# Nanobody substitutions against a bacterial EndoU nuclease domain

The target is a bacterial EndoU nuclease domain-containing protein: MGFYQLGKVGLVIFKTPIAAKGVIQLTKKTFGHTFTTHGDNMTNFLLNRAKGSGMVQGQFLNNQKAAQFILDNVSKTLNGAVNIPIPKGFPARIIMPDGTFKAATHIRLVPSGSGVKTAYPLIP

The starting nanobody, numbered sequentially rather than by an antibody scheme, is: QVQLVESGGGLVRTGGSLRLSCAASGSPISGQPMKWYRQAPGLQREWIATIQPEGPVYYASSVEGRFTGSRENEETVYLYLNNLEPEDTAVYYCEVSERRGRISYWGQGTQVTVSS

Computed backbone of the complex, before any changes:
Amino acid sequence: MGFYQLGKVGLVIFKTPIAAKGVIQLTKKTFGHTFTTHGDNMTNFLLNRAKGSGMVQGQFLNNQKAAQFILDNVSKTLNGAVNIPIPKGFPARIIMPDGTFKAATHIRLVPSGSGVKTAYPLIP
Amino acid sequence: QVQLVESGGGLVRTGGSLRLSCAASGSPISGQPMKWYRQAPGLQREWIATIQPEGPVYYASSVEGRFTGSRENEETVYLYLNNLEPEDTAVYYCEVSERRGRISYWGQGTQVTVSS
Repeated sequence: MGFYQLGKVGLVIFKTPIAAKGVIQLTKKTFGHTFTTHGDNMTNFLLNRAKGSGMVQGQFLNNQKAAQFILDNVSKTLNGAVNIPIPKGFPARIIMPDGTFKAATHIRLVPSGSGVKTAYPLIP
Repeated sequence: QVQLVESGGGLVRTGGSLRLSCAASGSPISGQPMKWYRQAPGLQREWIATIQPEGPVYYASSVEGRFTGSRENEETVYLYLNNLEPEDTAVYYCEVSERRGRISYWGQGTQVTVSS
């Protein structure tokens, strides 16, 4: 049993399932690789990728808050990928190649036809 | 093929400063981050800084506030080393990757030696 929240990307309307108690289903159709790559359980993967690549990596620290933020802002991707500022204290961070952390300032949304292909925290 | 050449190393006293350069030759590497690493004898290579084509320069916590990276153009970056300490003694390398990190190009390195 589930409920749906409607969203819009450009002229396309899509449905996102919401389970009982308002829990957003983190499906790949809606969120692409967002949570399988940048989710709150991906710390060790992202630490290793940052170290190995010499590139910073964004991580969400609360998948449900990230999912809600993405759904609230996906309409802003009408003309392609966008960086959206986040409030202070939003549960997101940047992992540095030396294993230290910094606060993220934005979330990048990369649209798909049914939501996002990916999203991740960054400092643009 | 890309070749990277680091330069600007030398012997300096504690508290001194140096400017390192990394110059690409063969072809421009526009659109790719250029990274600085260092390796002291007997230690693993340590990431120091990432200079993106756009956006902020990122620094390792061990050097933040003392080192400054900048990009002069699509082929040349600098690393300014300030307030040097003996622990900064190392060979400094620059690196660029292409094909999503599948191919890495490294320079030969430039020696930095900081005396007491």

Nothing here has been tested at the bench, so all structures and changes in binding are computed predictions.

## Proline 53 to alanine

What happens when the nanobody's Pro53, a CDR2 residue with no lasting hold on the target, becomes alanine?

Predicted binding stays about the same. Ala53 does not engage the target either, and the loop seems to tolerate losing the rigid proline ring here. The starting sequence remains the working design.

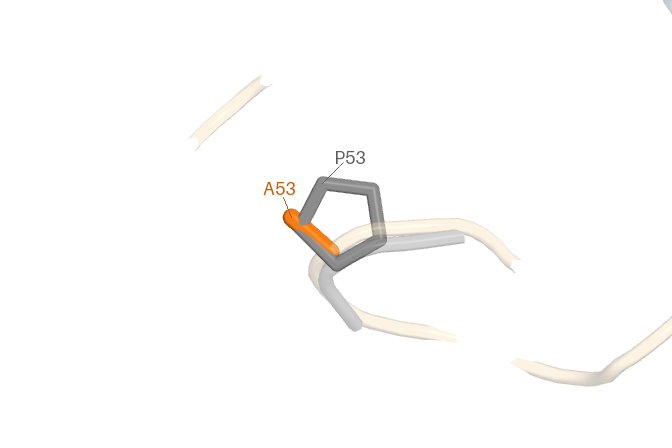
Proline 53 to alanine, with no target residue near enough to draw; in the close-ups, the old side chain is gray, the new one orange and target residues blue. Each close-up shows one of several predicted models, with close polar atoms joined by dashes; the text counts only contacts that most of the models share.

## Proline 33 to phenylalanine

In CDR1, Pro33 rests against Met55 in a target loop. How does phenylalanine fare in its place?

This design is predicted to bind better and becomes the working design. Phe33 meets the same methionine. A methionine side chain is flexible and largely nonpolar, and the broad aromatic ring probably gives it more surface to settle against.

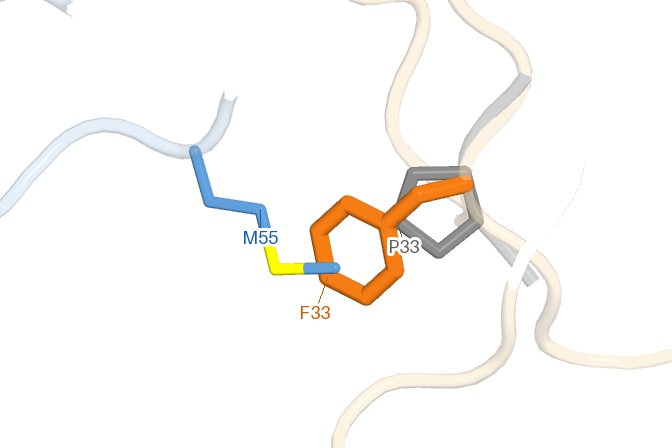
Proline 33 to phenylalanine, shown with the target's Met55.

## Tyrosine 58 to phenylalanine

Tyr58 in CDR2 lies against the target's Val56 and Met96. Its hydrogen bond to the backbone of the target's Ile123, present at the start, is not seen in the working design. What does removing its hydroxyl do?

With phenylalanine here, the nanobody is predicted to bind better, and the substitution is carried forward. Phe58 keeps Val56 and Met96 and also nestles against Ile123. All three are hydrophobic, so a plain ring may suit them better than one carrying a polar group without a steady partner.

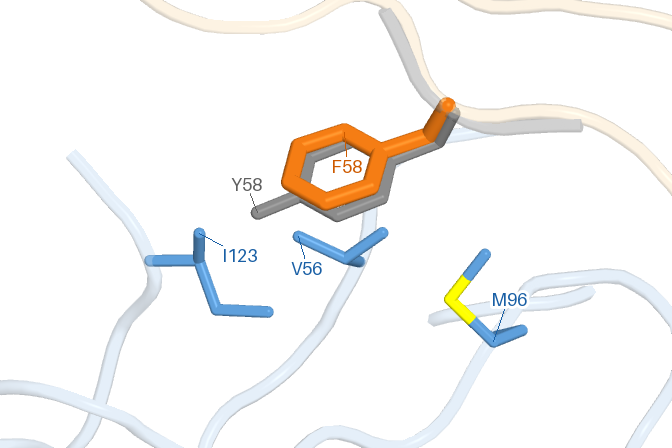
Tyrosine 58 to phenylalanine, with Val56, Met96 and Ile123 of the target.

## Phenylalanine 33 to proline, proline 56 to histidine, phenylalanine 58 to tyrosine

The nanobody's Phe33 touches Met55, its Pro56 in CDR2 touches Ile123, and its Phe58 covers Val56, Met96 and Ile123. What if 33 and 58 return to proline and tyrosine while 56 becomes histidine?

The combination is predicted to bind much worse and is set aside. No reliable bound arrangement emerges, so there are no new contacts to read. The design amounts to the starting sequence plus His56, which casts suspicion on a larger, polar ring beside Ile123, although the two reversions may share in the decline.

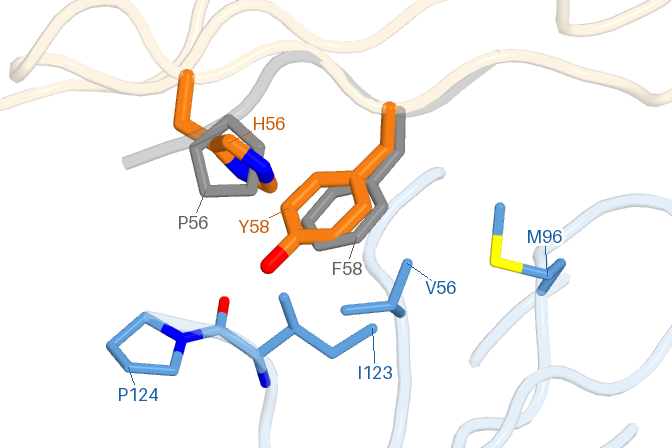
Phenylalanine 58 to tyrosine and proline 56 to histidine, laid onto the earlier design's pose, with the target's Val56, Met96, Ile123 and Pro124.

## Glutamate 98 to isoleucine

The nanobody's Glu98, in CDR3, only grazes the target's Met55. How does a hydrophobic isoleucine compare?

It is predicted to bind about as well, and the working design keeps glutamate. Ile98 forms no persistent contact with the target. This position apparently sits too far to the edge for a nonpolar side chain to make use of the methionine.

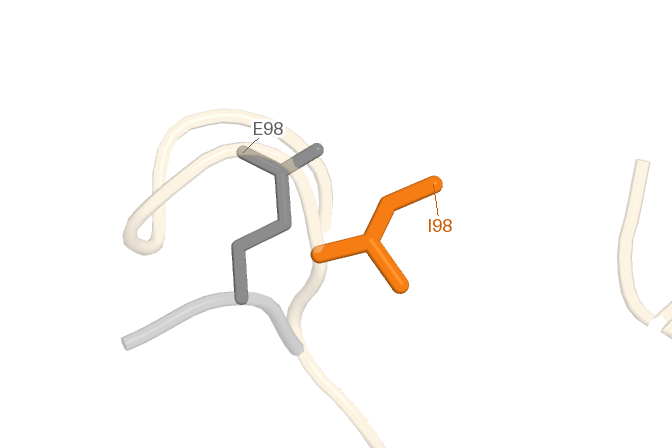
Glutamate 98 to isoleucine, with no target residue close enough to appear.

## Valine 57 to threonine

Val57 lies between two CDR2 residues that touch the target but makes no regular contact itself. Does changing it to threonine matter?

The prediction hardly moves, so valine stays in the working design. Thr57 is likewise clear of the target. The two side chains have nearly the same branched shape, and exchanging a methyl for a hydroxyl probably means little away from the interface.

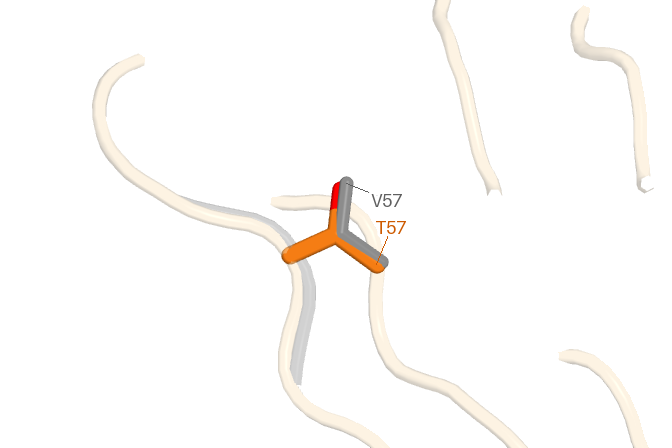
Valine 57 to threonine, with no target residue within drawing range.

## Phenylalanine 58 to valine

Phe58 spans the target's Val56, Met96 and Ile123. What comes of replacing it with valine, which is also hydrophobic but smaller?

The design is predicted to bind far worse, and Phe58 is retained. Val58 still reaches Val56 and Met96 but loses Ile123. Elsewhere, the nanobody's Ser61 gives up a hydrogen bond to the target's Asp98. The patch seems to need the reach of a ring, and underfilling it may loosen the neighboring contacts.

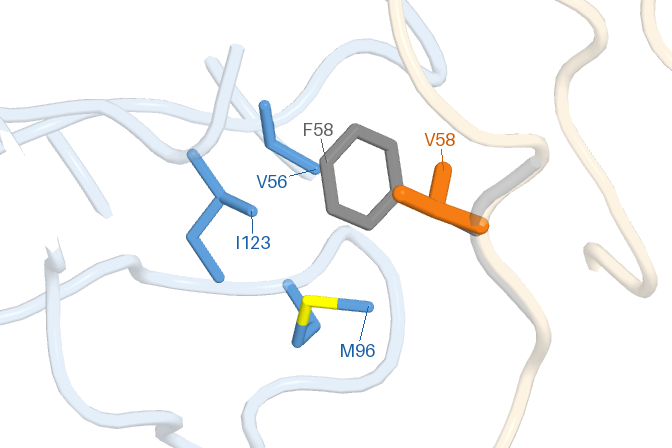
Phenylalanine 58 to valine, beside the target's Val56, Met96 and Ile123.

## Proline 53 to alanine, alongside Phe33 and Phe58

The nanobody's Pro53 still has no stable contact with the target. How does alanine do there now that the working design carries Phe33 and Phe58?

Once again, predicted binding is essentially unchanged, and the substitution is not adopted. Ala53 stays out of the interface. The same result in two backgrounds suggests that binding depends little on this proline.

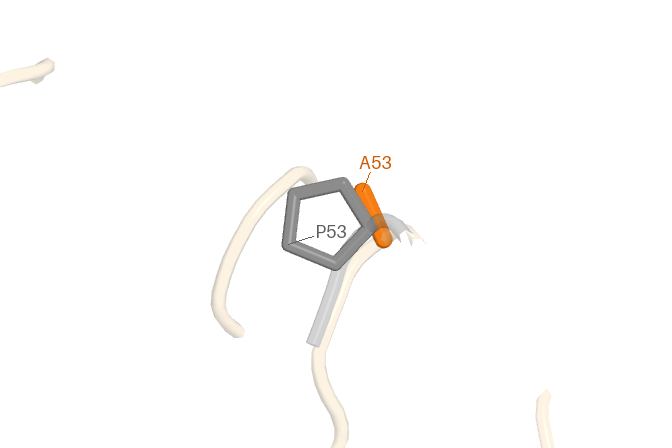
Proline 53 to alanine, with no target residue nearby to draw.

## Arginine 100 to methionine

Arg100 in CDR3 has no consistent partner on the target. What is the effect of trading it for an uncharged methionine?

The two versions are predicted to bind similarly, so the working design stands. Met100 finds no partner either, which suggests that neither the positive charge nor a greasier side chain contributes much from this spot.

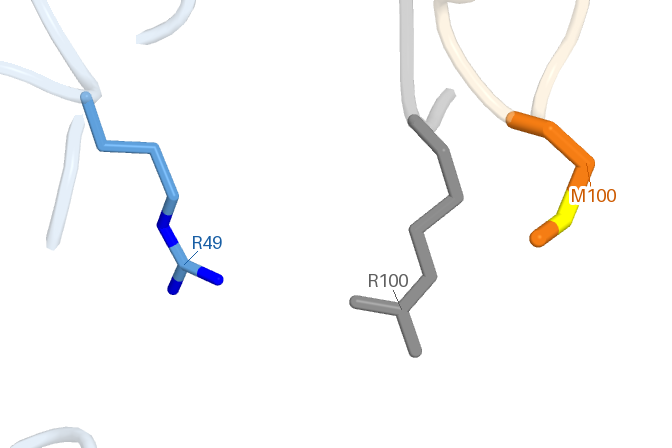
Arginine 100 to methionine, shown with the target's Arg49.

## Arginine 99 to isoleucine

Next door in CDR3, Arg99 brushes the target's Met55. What happens with isoleucine at this position?

This design is predicted to bind much worse and is dropped. It cannot be placed on the target with confidence. Arginine's faint contact does not explain so large an effect. One possibility is that Arg99 helps CDR3 hold its shape in a way that a short, branched side chain cannot.

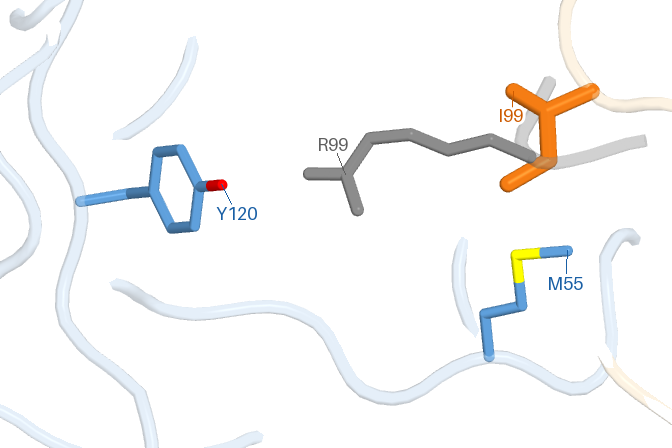
Arginine 99 to isoleucine, laid onto the earlier design's pose, with the target's Met55 and Tyr120.

## Threonine 50 to proline, glutamine 52 to leucine, glycine 55 to arginine

In CDR2, Thr50 hydrogen-bonds to the backbone of the target's Gly54, while Gln52 and Gly55 lightly touch the target's Ile123 and Pro124, respectively. How does the nanobody respond to proline, leucine and arginine at these positions?

Together they are predicted to bind far worse, and none is kept. The modelled complex is too uncertain to show contacts. Proline lacks threonine's hydroxyl and constrains the backbone, while arginine adds bulk where there was no side chain. Either could disrupt CDR2, but their effects cannot be separated from each other or from that of Leu52.

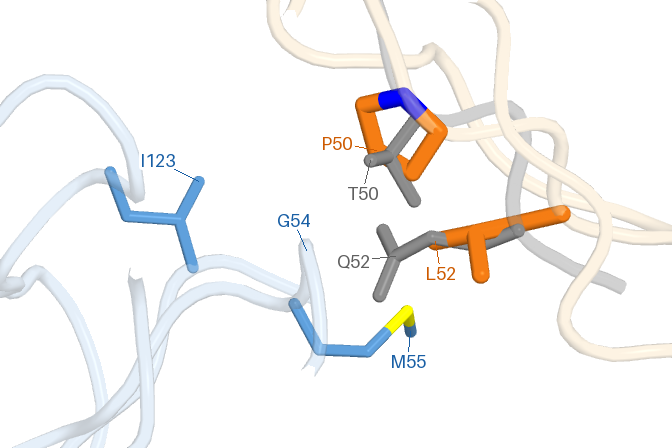
Threonine 50 to proline and glutamine 52 to leucine, with the target's Gly54, Met55 and Ile123.

## Phenylalanine 33 to serine

Phe33 leans on the target's Met55. How does a small, polar serine serve in that role?

The serine version is predicted to bind much worse, leaving Phe33 in the working design. No dependable binding position is found for it. Proline and phenylalanine both offer Met55 a nonpolar ring, so the likely trouble is that serine gives the methionine too little hydrophobic surface.

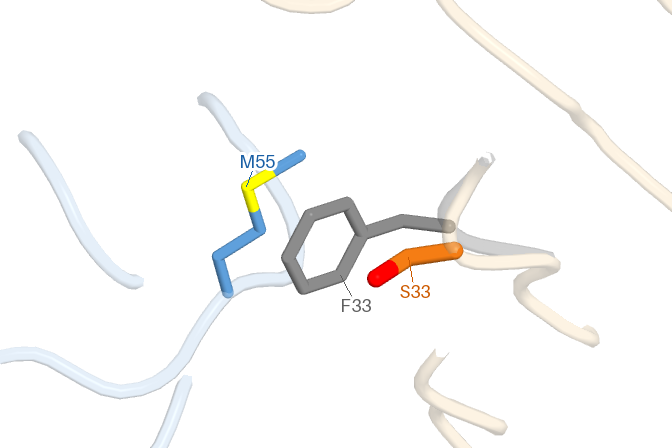
Phenylalanine 33 to serine, laid onto the earlier design's pose, next to the target's Met55.

## Glycine 55 to alanine, phenylalanine 58 to aspartate, arginine 99 to glycine

The nanobody's Gly55 skims Pro124, its Phe58 sits on Val56, Met96 and Ile123, and its Arg99 just reaches Met55. What follows from changing them to alanine, aspartate and glycine?

The result is predicted to bind far worse, and the working design is unchanged. The model gives no trustworthy complex. Asp58 would bring a short, charged side chain to a hydrophobic patch, which makes it a plausible cause. However, position 99 has also proved sensitive on its own, and Ala55 is not tested separately.

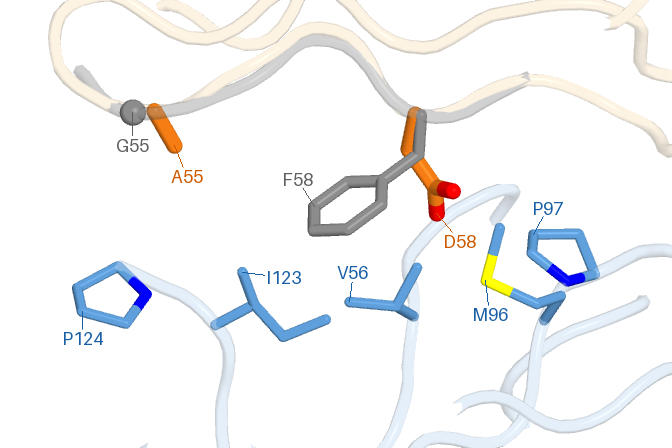
Phenylalanine 58 to aspartate and glycine 55 to alanine, laid onto the earlier design's pose, with the target's Val56, Met96, Pro97, Ile123 and Pro124.

## Serine 97 to aspartate

Ser97 in CDR3 makes only glancing contact with the target's Met55. What does the negative charge of aspartate do here?

Binding is predicted to be much the same, and serine stays. Asp97 instead grazes Ser53 in a target helix, and the nanobody's Lys35 slips off Met55. These small rearrangements at the rim appear to matter little overall.

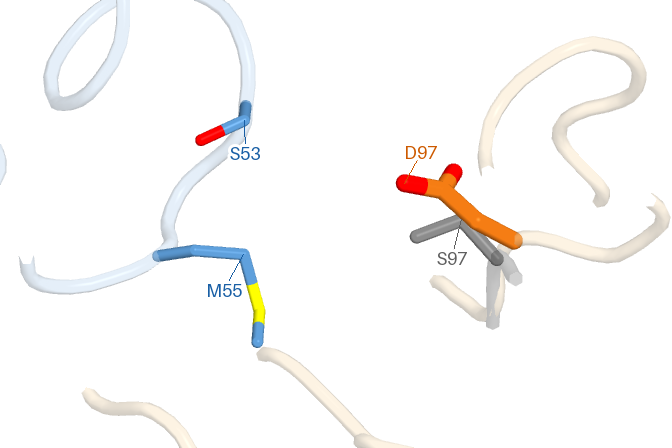
Serine 97 to aspartate, with the target's Ser53 and Met55.

## Serine 97 to leucine

What if the same Ser97, at the fringe of the target's Met55, becomes a hydrophobic leucine?

This design, too, is predicted to bind about as well as the working design, which it does not replace. Leu97 touches Met55 just as faintly as serine does. With polar, charged and nonpolar residues all faring alike, the position is probably too peripheral for its chemistry to count.

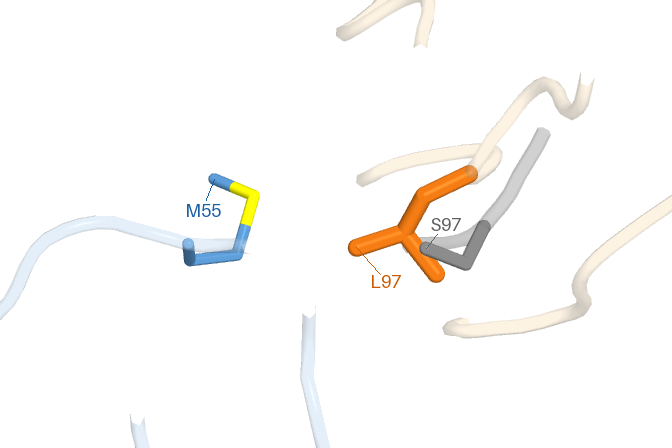
Serine 97 to leucine, near the target's Met55.

## Phenylalanine 33 to proline, proline 56 to tyrosine, phenylalanine 58 to tyrosine

On the nanobody, Phe33 meets Met55, Pro56 meets Ile123, and Phe58 meets Val56, Met96 and Ile123. How does a design with proline at 33 and tyrosines at both 56 and 58 compare?

It is predicted to bind much worse and is not carried forward. The nanobody shifts on the target, and Pro33 now scarcely reaches Met55. Tyr56 lies against the target's Lys102 and Ile123 and hydrogen-bonds to the lysine. Tyr58 adds Ile94 and Lys102 to its neighbors and bonds to the Ile123 backbone.

Meanwhile, the hydrogen bond from Thr50 to the target's Gly54 disappears, as does one from Ser61 to the target's Asp98. So does the salt bridge between the nanobody's Glu64 and Lys102. The bulky Tyr56 may draw the nanobody away from these anchors, though the reversions could contribute. New contacts around a substitution can come at a cost across the rest of the interface.

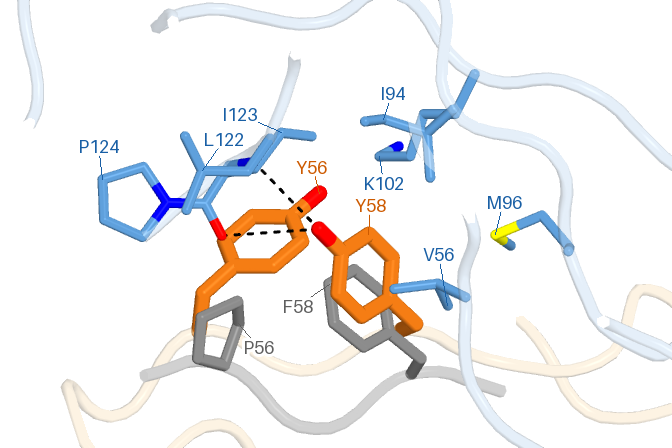
Phenylalanine 58 to tyrosine and proline 56 to tyrosine, with the target's Val56, Ile94, Met96, Lys102, Leu122, Ile123 and Pro124.

## Proline 28 to serine, phenylalanine 33 to proline, valine 57 to threonine

Pro28 in CDR1 and Val57 in CDR2 have no settled contact with the target, while Phe33 lies against Met55. What happens when they become serine, threonine and proline, respectively?

This design is predicted to bind better, and all three substitutions enter the working design. Pro33 keeps the contact with Met55, and Thr50 now rests against that methionine too. The nanobody's Lys35 loses its contact with Gly54 and its hydrogen bond to the backbone of Ser53. Neither Ser28 nor Thr57 engages the target.

The contacts do not clearly explain the gain. Thr57 alone made no predicted difference, and Phe33 outdid proline in the starting background. Ser28 might let CDR1 settle differently, but no substitution can be credited individually.

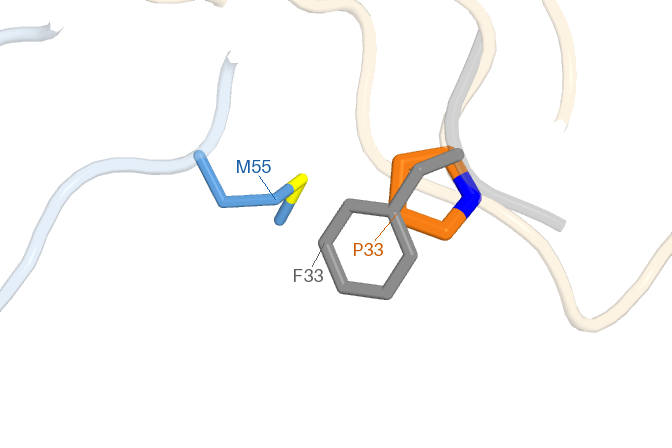
Phenylalanine 33 to proline, shown with the target's Met55.

## Lysine 35 to arginine, proline 56 to glycine, tyrosine 59 to phenylalanine

Lys35 in CDR1 lies against the target's Met55. In CDR2, Pro56 now only brushes Ile123 and Pro124, and Tyr59 brushes Met96. How do arginine, glycine and phenylalanine perform in their places?

The trio is predicted to bind far worse, so the working design stays as it is. Arg35 sits against Gly54 instead of Met55, Gly56 loses touch with the target, and Phe59 keeps a faint contact with Met96. A more flexible CDR2 or less cover for Met55 could be responsible, but this design cannot distinguish between them.

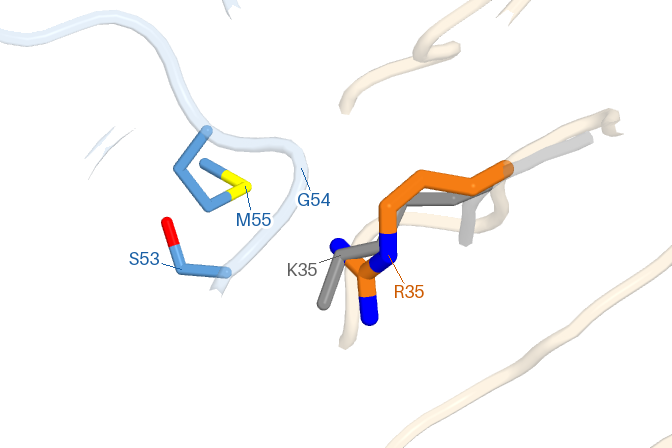
Lysine 35 to arginine, with the target's Ser53, Gly54 and Met55.

## Proline 56 to aspartate

The nanobody's Pro56 sits lightly against Ile123 and Pro124 at the target's C-terminus. What does aspartate do there on its own?

It is predicted to bind much worse, and proline is kept. No convincing bound arrangement is found. Aspartate puts a charge beside nonpolar residues and removes the ring that restrains the loop. The designs with histidine, tyrosine or glycine here also fared poorly, albeit with other substitutions, so proline's compact, rigid shape may matter more than its light contacts suggest.

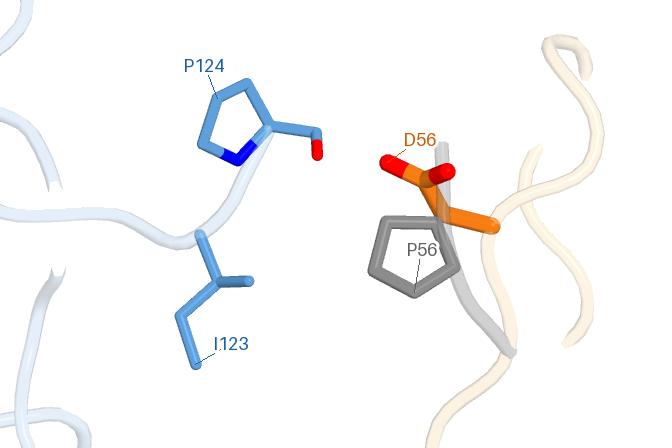
Proline 56 to aspartate, laid onto the earlier design's pose, with the target's Ile123 and Pro124.

## The resulting nanobody

Which design comes out best? It is the working design with proline 28 to serine, valine 57 to threonine and tyrosine 58 to phenylalanine, and with position 33 back at its original proline. It is predicted to bind far better than the starting nanobody, and its interface is modelled with confidence.

Its sequence is: QVQLVESGGGLVRTGGSLRLSCAASGSSISGQPMKWYRQAPGLQREWIATIQPEGPTFYASSVEGRFTGSRENEETVYLYLNNLEPEDTAVYYCEVSERRGRISYWGQGTQVTVSS

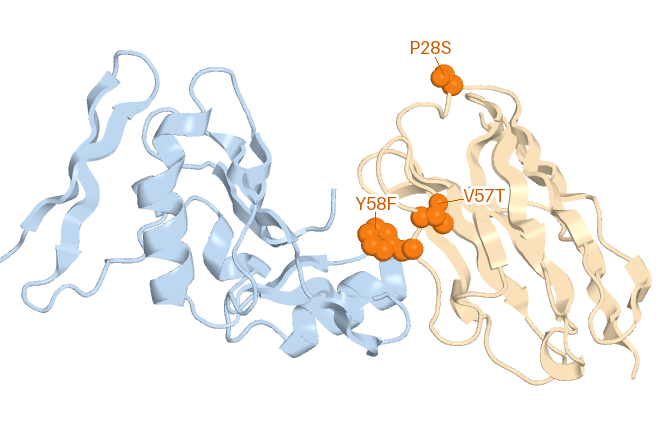
The whole final complex, with the target in pale blue, the nanobody in pale orange and the side chains that differ from the start as orange spheres.

## What does this target want from a binder?

The predictions favor nonpolar cover for two areas of the target. The patch formed by Val56, Met96 and Ile123 is best served by phenylalanine at nanobody position 58, with tyrosine behind it and valine apparently too small. The target's Met55 is covered by the nanobody's Pro33, Lys35 and Thr50. Position 33 favors a nonpolar ring, either proline or phenylalanine depending on the surrounding sequence, over serine.

Polar anchors complete the modelled interface. Thr50 hydrogen-bonds to the backbone of the target's Gly54. From the framework, Ser61 hydrogen-bonds to the target's Asp98 and Glu64 forms a salt bridge with Lys102, while Trp47 rests on the target's Pro97 and Asp98 and Ala60 on that same aspartate. None of these nanobody residues is substituted alone, so the case for keeping them rests mainly on their contacts.

The predictions also favor keeping the nanobody's Pro56 and Arg99, even though both touch the target only lightly. They argue against charge beside the hydrophobic patch and against bulky CDR2 substitutions that gain local contacts while displacing the anchors. Nanobody positions 53, 57, 97, 98 and 100 tolerate the single substitutions tried, with no predicted gain from any of them alone.